# Design review of a minibinder against a Burkholderiales DUF3168 domain-containing protein

Target sequence: MANSAEAIVFAALKSLVPNSDGTFRVYPDVAPAGVARPYITYQAVGGPSPNYLNNTVDLQNARMQVNVWADSRSVANSIMQAAIAALAGPAIKATTIGAPVSTYEADTKLYGSREDFSIWFYP

Starting binder sequence: QPENSEITKEQFYAEMFAILTAVFKREGEYTPDSPDEIRELVEIQWRAFKVVNAGKKVYTFRDFRRFVRAAFPQ

This is the structural model for those sequences.
């Protein structure tokens, strides 16, 4: 049973962007080619890894970057606010690190909204 | 609506649809296709609302207003 910040992010966000076949458009690092928009990616960024100190009995912290990718700025922003509500809510109590950053990927013509979260978990 | 009264999914939908419509218009992004897009976003917001209030059998207008403040802080 994996107790990781990645698993927490996936579990919290997966139901926001489901596919009809029961899969979810929430992916670690990069989305598959051809994925329908909007979709979400997440990745560990910066700071010590939760597993770096091997503190198996102690509460750990990770900094997780979440990106929402969409065909318009309003859609990207609206989904990011839903993601913040889910992660910063009472179950997970993640803390946002700064305000969301607007990004744009010219090659794919995707609007991005990026937010980092400080997430506590027991490994 | 009294804040302790139940909010139904239909009431959530109507309120959130109005909020998102106003956001799209304020941002200059409202087009003839926006209503269909906003309906999909309302479903996403509904799913987030359920995640935030997991374990509750009845959602209230207080829960809704708290969610809106967190999701749309402006």
């Amino acid at each position: 049973m994996a107790n990781s910040a990645e698993a927490i992010v996936f579990a919290a966000l997966k139901s926001l962007v489901p596919n009809s076949d029961g899969t979810f458009r929430v992916y670690p690092d990069v989305a598959p080619a051809g994925v329908a928009r909007p979709y979400i990616t997440y990745q560990a960024v910066g700071g010590p890894s939760p597993n770096y100190l091997n503190n198996t009995v102690d509460l750990q912290n990770a900094r997780m970057q979440v990106n929402v990718w969409a065909d318009s700025r309003s859609v990207a922003n609206s989904i990011m606010q839903a993601a913040i509500a889910a992660l910063a809510g009472p179950a997970i109590k993640a803390t946002t690190i700064g305000a969301p950053v607007s990004t744009y990927e010219a090659d794919t013509k995707l609007y991005g909204s990026r937010e980092d979260f400080s997430i506590w978990f027991y490994p | 609506q009294p804040e302790n009264s139940e909010i139904t999914k239909e009431q959530f939908y109507a309120e959130m649809f109005a909020i998102l419509t106003a956001v799209f218009k304020r941002e200059g992004e409202y087009t003839p296709d926006s209503p269909d897009e906003i309906r999909e976003l309302v479903e996403i917001q509904w799913r987030a609302f359920k995640v935030v209030n997991a374990g509750k059998k009845v959602y209230t207008f207080r829960d809704f207003r708290r969610f809106v403040r967190a999701a749309f802080p402006q």

The target is a DUF3168 domain-containing protein from Burkholderiales. The site is mostly helical, combining hydrophobic L16, V75 and I79 with small A82, A85 and A86 and polar S74, S78 and Q81.

The 74-residue binder meets it mainly through helix 2, whose E37, L41, I44, Q45, R47, A48, V51 and V52 face the target. Binder F24 in helix 1 and E29 in a loop engage target S74, while F67 and A71 in helix 3 rest against target A85 and Q81, respectively. All structures and outcomes here are computed, and none has been checked by experiment.

Each trial is compared with its parent sequence, the best design up to that point.

## Trial 1: E10K

E10K leaves predicted affinity about the same. This helix 1 position makes no lasting target contact as either glutamate or lysine, which probably explains why it tolerates a charge reversal. The starting design remains the parent sequence.

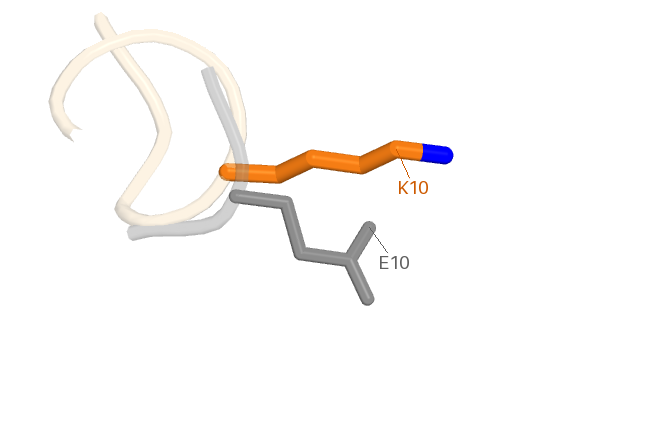
E10K is shown with the old side chain in gray and the new in orange; target residues, blue in close-ups, are too distant to appear here. The close-ups each come from a single predicted structure, whose polar contacts are dashed; the description keeps to bonds found in a majority of the models.

## Trial 2: E37L/R47L/F67L

E37L/R47L/F67L is computed to be strongly unfavorable. In the parent sequence, E37 on helix 2 lies against target V75, and F67 on helix 3 covers target A85. Binder R47, also on helix 2, stretches along target S15, L16 and P18 and hydrogen-bonds to the L16 backbone.

A leucine side chain cannot form that bond, and it offers less surface than phenylalanine. Either loss could matter, but the variant cannot be placed reliably on the target and no replacement is isolated. The set is dropped.

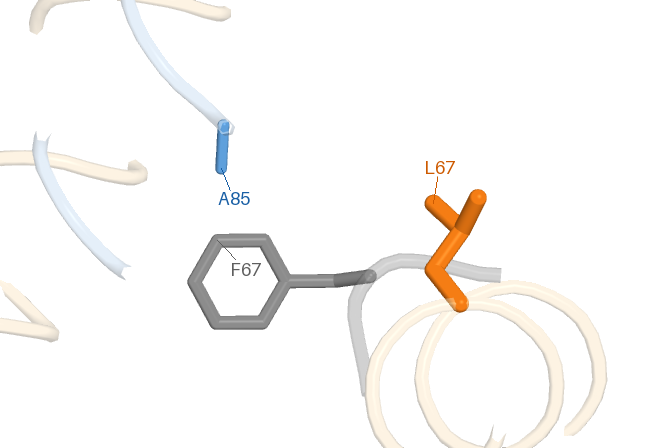
F67L is shown beside target A85, with the variant laid onto the earlier design's pose.

## Trial 3: E37D

With E37D, predicted affinity is essentially unchanged. Shortening this helix 2 side chain keeps its charge but removes its steady contact with target V75, suggesting that the contact contributes little. The parent sequence keeps E37.

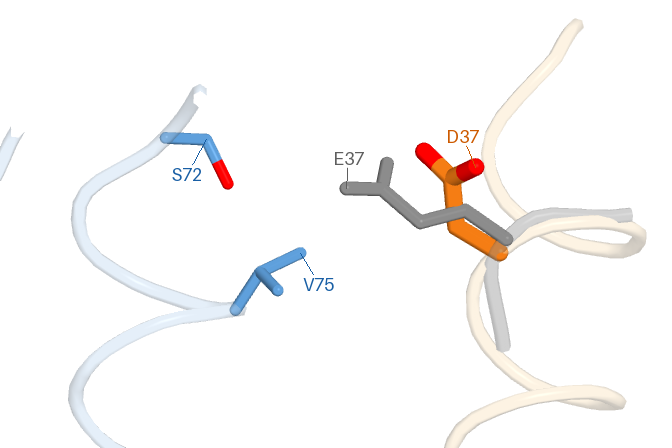
E37D is shown with target S72 and V75.

## Trial 4: A22G

A22G is computed to be neutral. Neither residue engages the target from this position in helix 1. Glycine generally makes a helix less stable, but no such cost shows in this prediction. The replacement is not carried forward.

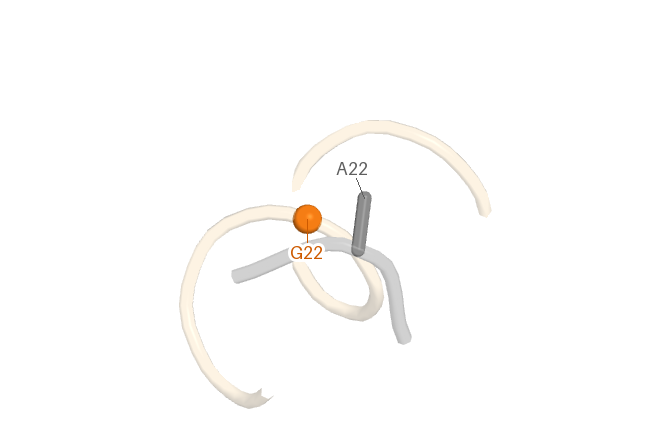
A22G is shown with no target residue near enough to draw.

## Trial 5: E40M

Predicted affinity rises with E40M. The original glutamate on helix 2 has no consistent target contact, whereas methionine settles against target P38 and V75. Its flexible, nonpolar side chain suits the proline ring and valine methyl groups, and probably extends the hydrophobic patch beside binder L41. E40M enters the parent sequence.

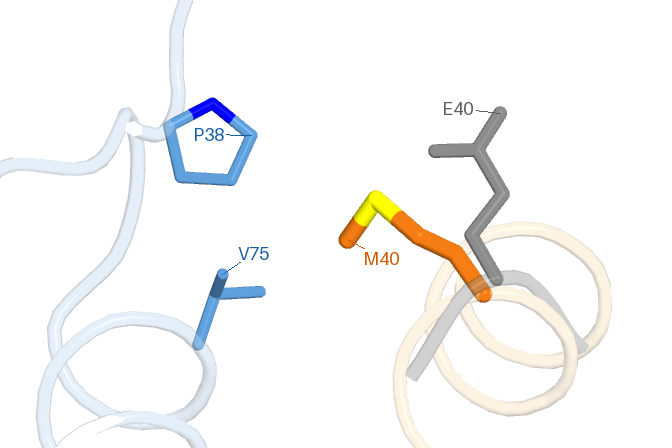
E40M is shown with target P38 and V75.

## Trial 6: E43K/Q45N/V51I

E43K/Q45N/V51I, all in helix 2, is computed to be unfavorable. Binder position 43 stays out of the interface. Binder Q45 hydrogen-bonds to the backbone of target S78 and lies against A82, but the shorter asparagine only grazes them. At position 51, valine's close contact with target A86 gives way to isoleucine's glancing contacts with A12, S15, L16 and A86.

Looser packing at 45 or 51 is a plausible cause, though their effects cannot be separated. The parent sequence stands.

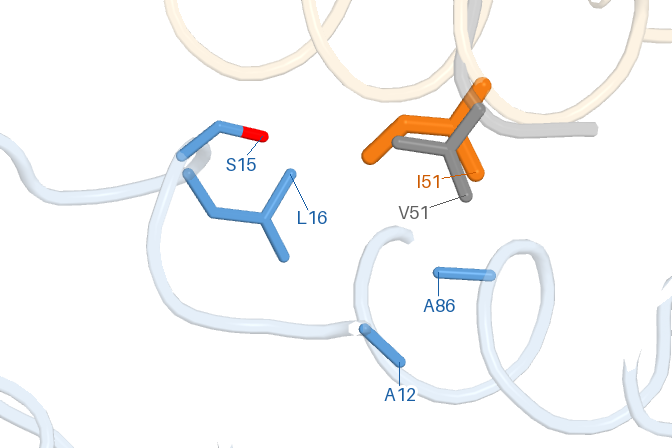
V51I is shown among target A12, S15, L16 and A86.

## Trial 7: L20F/E27F/I44Y/R47K

Predicted affinity falls sharply with L20F/E27F/I44Y/R47K. In helix 1 of the parent sequence, L20 skims target S78 and E27 hydrogen-bonds to target S74. In helix 2, I44 fits against target L16 and I79, and R47 bonds to the L16 backbone.

The variant has no dependable binding geometry, so its contacts are unknown. Tyrosine may be too large for the space that isoleucine fills, and lysine may fail to reproduce arginine's reach, but the new phenylalanines could also contribute. None of these replacements is kept.

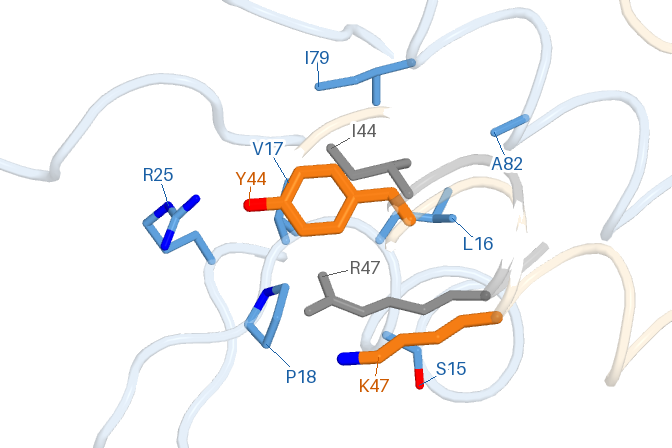
I44Y and R47K are shown with target residues including S15, L16, P18 and I79.

## Trial 8: E3D/E27D/E37D

E3D/E27D/E37D is computed to be favorable. Binder loop position 3 has no steady target contact before or after. In helix 1, D27 gives up the hydrogen bond that E27 makes to target S74, and binder E29 also loses its hydrogen bonds to that serine. In helix 2, D37 this time retains the contact with target V75.

The contacts do not explain the gain, and E37D alone is neutral in the earlier background of trial 3. All three replacements join the parent sequence.

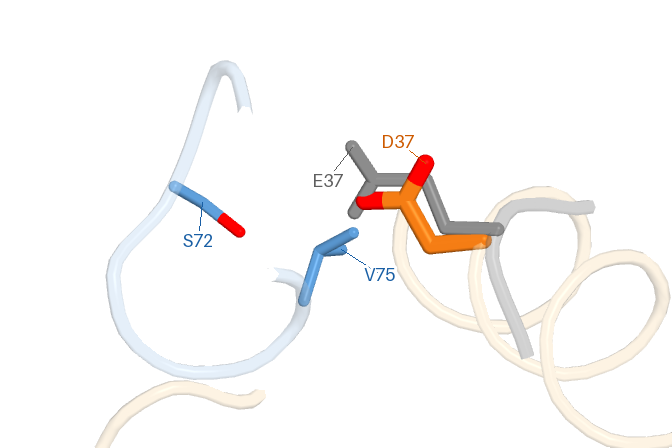
E37D is shown next to target S72 and V75.

## Trial 9: D37M/L41Y/V52I

With D37M/L41Y/V52I, predicted affinity falls steeply. Along helix 2 of the parent sequence, D37 meets target V75, L41 nestles among target V75, S78 and I79, and V52 rests on target A85.

No trustworthy arrangement emerges for the variant. One reasonable inference is that tyrosine's rigid ring and hydroxyl fit poorly where leucine sits, although the other replacements may share the cost. The parent sequence is unchanged.

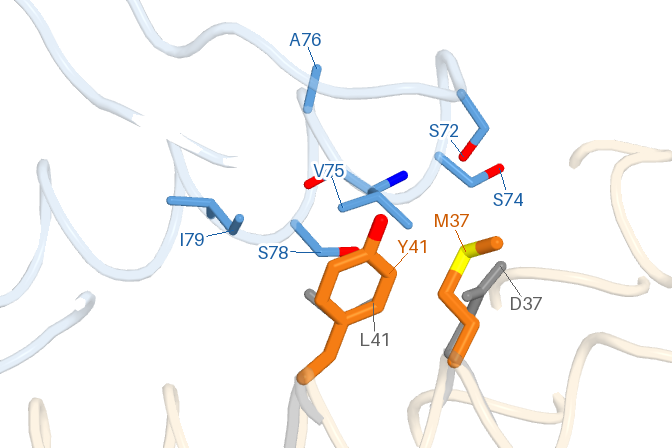
L41Y and D37M are shown near target S72, V75, S78 and I79, with the variant laid onto the earlier design's pose.

## Trial 10: M16A/P32K/Q45L/A70I

Predicted affinity rises with M16A/P32K/Q45L/A70I. Binder position 16 in helix 1 and loop position 32 remain outside the interface. On helix 2, L45 keeps the contact with target A82 but gives up glutamine's hydrogen bond to the S78 backbone. On helix 3, A70 only brushes target Q81, whereas I70 sits against target I84 and A85. Elsewhere, binder A48 gains contact with target L16, and binder E29 recovers a hydrogen bond to target S74.

Better nonpolar coverage of the target helix is a likely explanation, though no single replacement can take the credit. All four are carried forward.

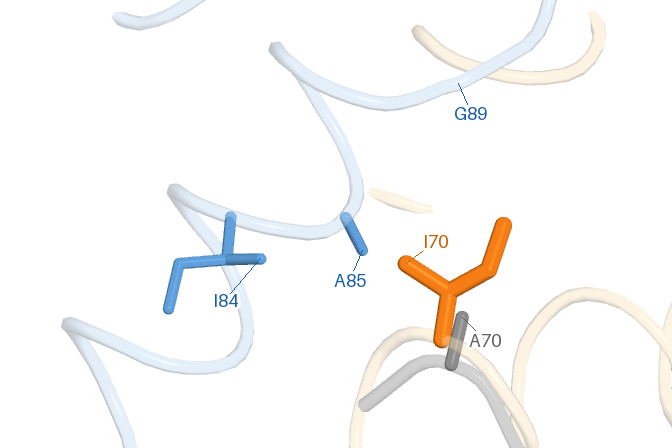
A70I is shown with target I84, A85 and G89.

## Trial 11: S5E

S5E makes no appreciable difference to predicted affinity. This binder loop position has no stable target contact in either form. Binder E29 loses its hydrogen bond to target S74 without evident cost, which, together with trial 8, suggests that the bond is dispensable. The parent sequence keeps S5.

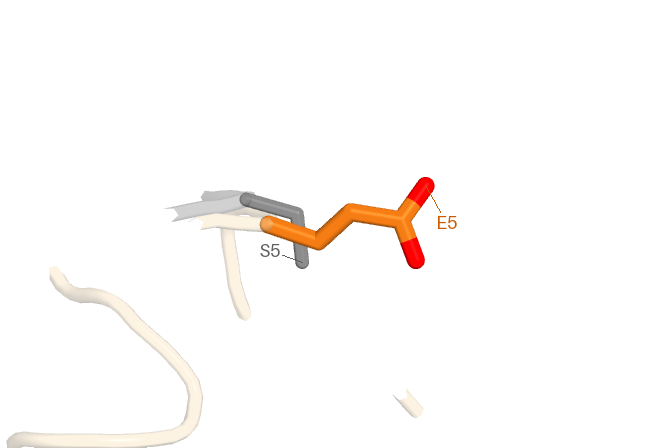
S5E is shown with no target residue within drawing range.

## Trial 12: M40E/V51I/F67Y/I70V

M40E/V51I/F67Y/I70V is computed to be highly unfavorable, and the binder adopts a different pose. On helix 2, position 40 trades methionine's contact with target P38 and V75 for a salt bridge to target R25, while I51 reaches target L16 and A82 as well as A86. On helix 3, position 67 shifts from target A85 to S78 and Q81, and position 70 from target I84 and A85 to Q81.

Losing the nonpolar contacts at 40, 67 and 70 may outweigh the new interactions, a reading consistent with trial 5. Because the whole binder moves, individual effects remain uncertain. The set is discarded.

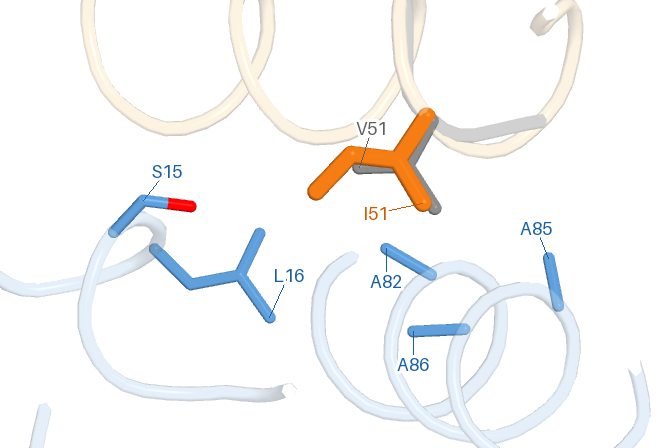
V51I is shown with target S15, L16, A82, A85 and A86, with the old binder laid onto the new pose.

## Trial 13: D37Y/L41V/A71W

D37Y/L41V/A71W brings a large fall in predicted affinity. In the parent sequence, D37 and L41 on helix 2 both contact target V75, with L41 also covering S78 and I79. Binder A71 on helix 3 lightly touches target Q81 and A85.

The variant's placement is too uncertain to assign contacts. Valine may underfill the space at 41, while the large aromatics may crowd the interface. As in trial 9, positions 37 and 41 change together, so neither can be singled out. The parent sequence is retained.

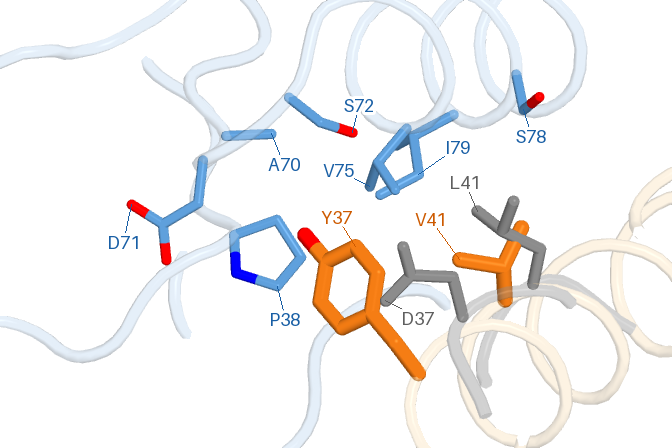
D37Y and L41V are shown with target residues including P38, S72, V75, S78 and I79.

## Trial 14: Q1P

Predicted affinity holds level with Q1P. The binder's first residue lies in a loop and makes no persistent target contact as glutamine or proline, so there is probably little for it to alter. The replacement is not adopted.

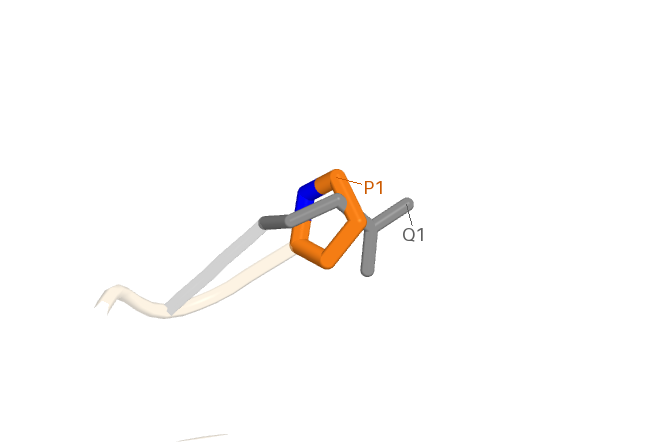
Q1P is shown without target residues, as none lies close enough.

## Trial 15: V68A

V68A is computed to be favorable. Neither valine nor alanine at this helix 3 position contacts the target steadily, so direct contacts do not account for the gain. A smaller side chain might let the helix carrying binder F67 and I70 settle differently, but that is conjecture. V68A becomes part of the parent sequence.

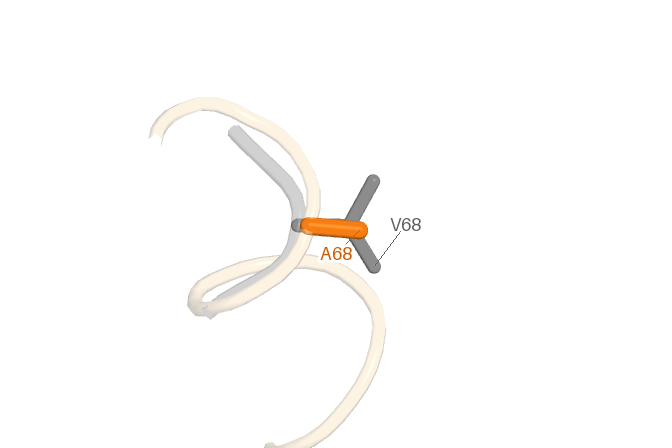
V68A is shown with no target residue close enough to include.

## Trial 16: L20M/V52A/F67Y/P73I

Predicted affinity falls with L20M/V52A/F67Y/P73I. Binder position 20 in helix 1 skims target S78 either way, and position 67 in helix 3 stays against target A85. In helix 2, V52 grazes target A85, A86 and P90, whereas A52 forms a backbone-to-backbone hydrogen bond with target A91. Binder loop residue P73 lies against target S78 and Q81, but I73 scarcely reaches Q81. Binder R47 also switches its hydrogen bond from the backbone of target L16 to that of S15, and binder V51 gains contact with target A12.

The lost proline packing or the shifted arginine could underlie the decline, but neither is isolated. These replacements are left out.

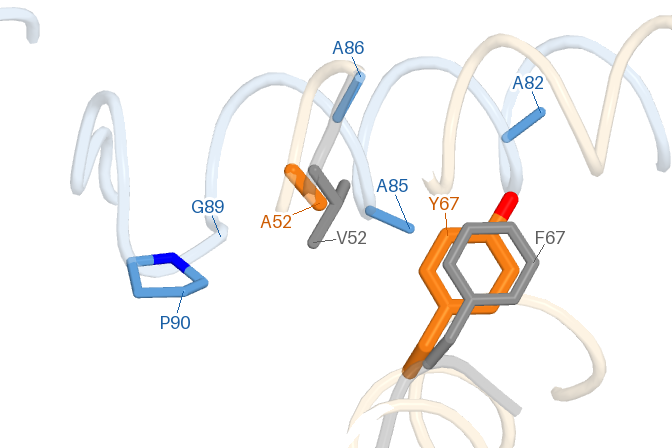
V52A and F67Y are shown with target A82, A85, A86, G89 and P90.

## Final design: E3D/M16A/E27D/P32K/E37D/E40M/Q45L/V68A/A70I

The best design is the one from trial 15, which also carries the replacements from trials 5, 8 and 10. Its predicted affinity is far above that of the starting design, and its interface is modelled with confidence.

Final binder sequence: QPDNSEITKEQFYAEAFAILTAVFKRDGEYTKDSPDDIRMLVEILWRAFKVVNAGKKVYTFRDFRRFARIAFPQ

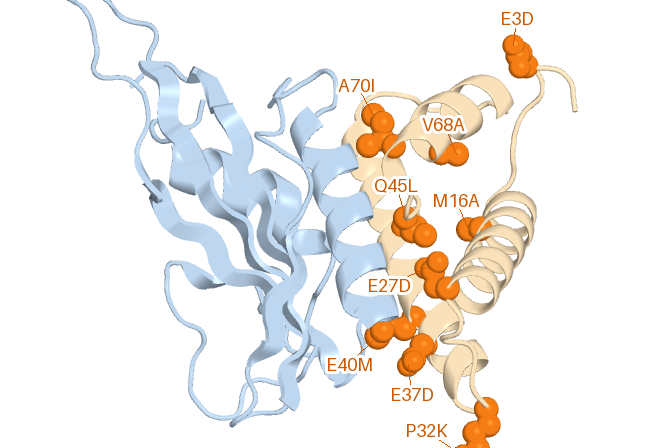
The final complex is shown with the target in pale blue, the binder in pale orange and the side chains that differ from the start as orange spheres.

## What the target wants from a binder

The predictions favor a largely nonpolar face on binder helix 2. It needs a flexible hydrophobic residue such as M40 against target P38 and V75, the only gain that ties a single replacement to new contacts. Medium-sized aliphatic residues fill the middle, with L41 on target V75, S78 and I79, I44 on L16 and I79, and L45 on A82. Small A48 fits against target L16 and A82, and the long side chain of R47 hydrogen-bonds to the L16 backbone.

Alongside that helix, the favored design covers target I84 and A85 with hydrophobic I70 and F67, and target S78 and Q81 with P73. Support for these choices comes from grouped replacements. Binder F24 rests on target S74 but is never varied. An acidic residue is tolerated at 37, while hydrogen bonds to target S74 appear optional.

The predictions argue against combinations that put aromatics at binder positions 37, 41, 44 or 71, shorten L41, replace R47 or P73, or strip nonpolar bulk from 40 and 70. Single replacements outside the interface are mostly neutral, though V68A shows that one next to the contact residues can still raise predicted affinity.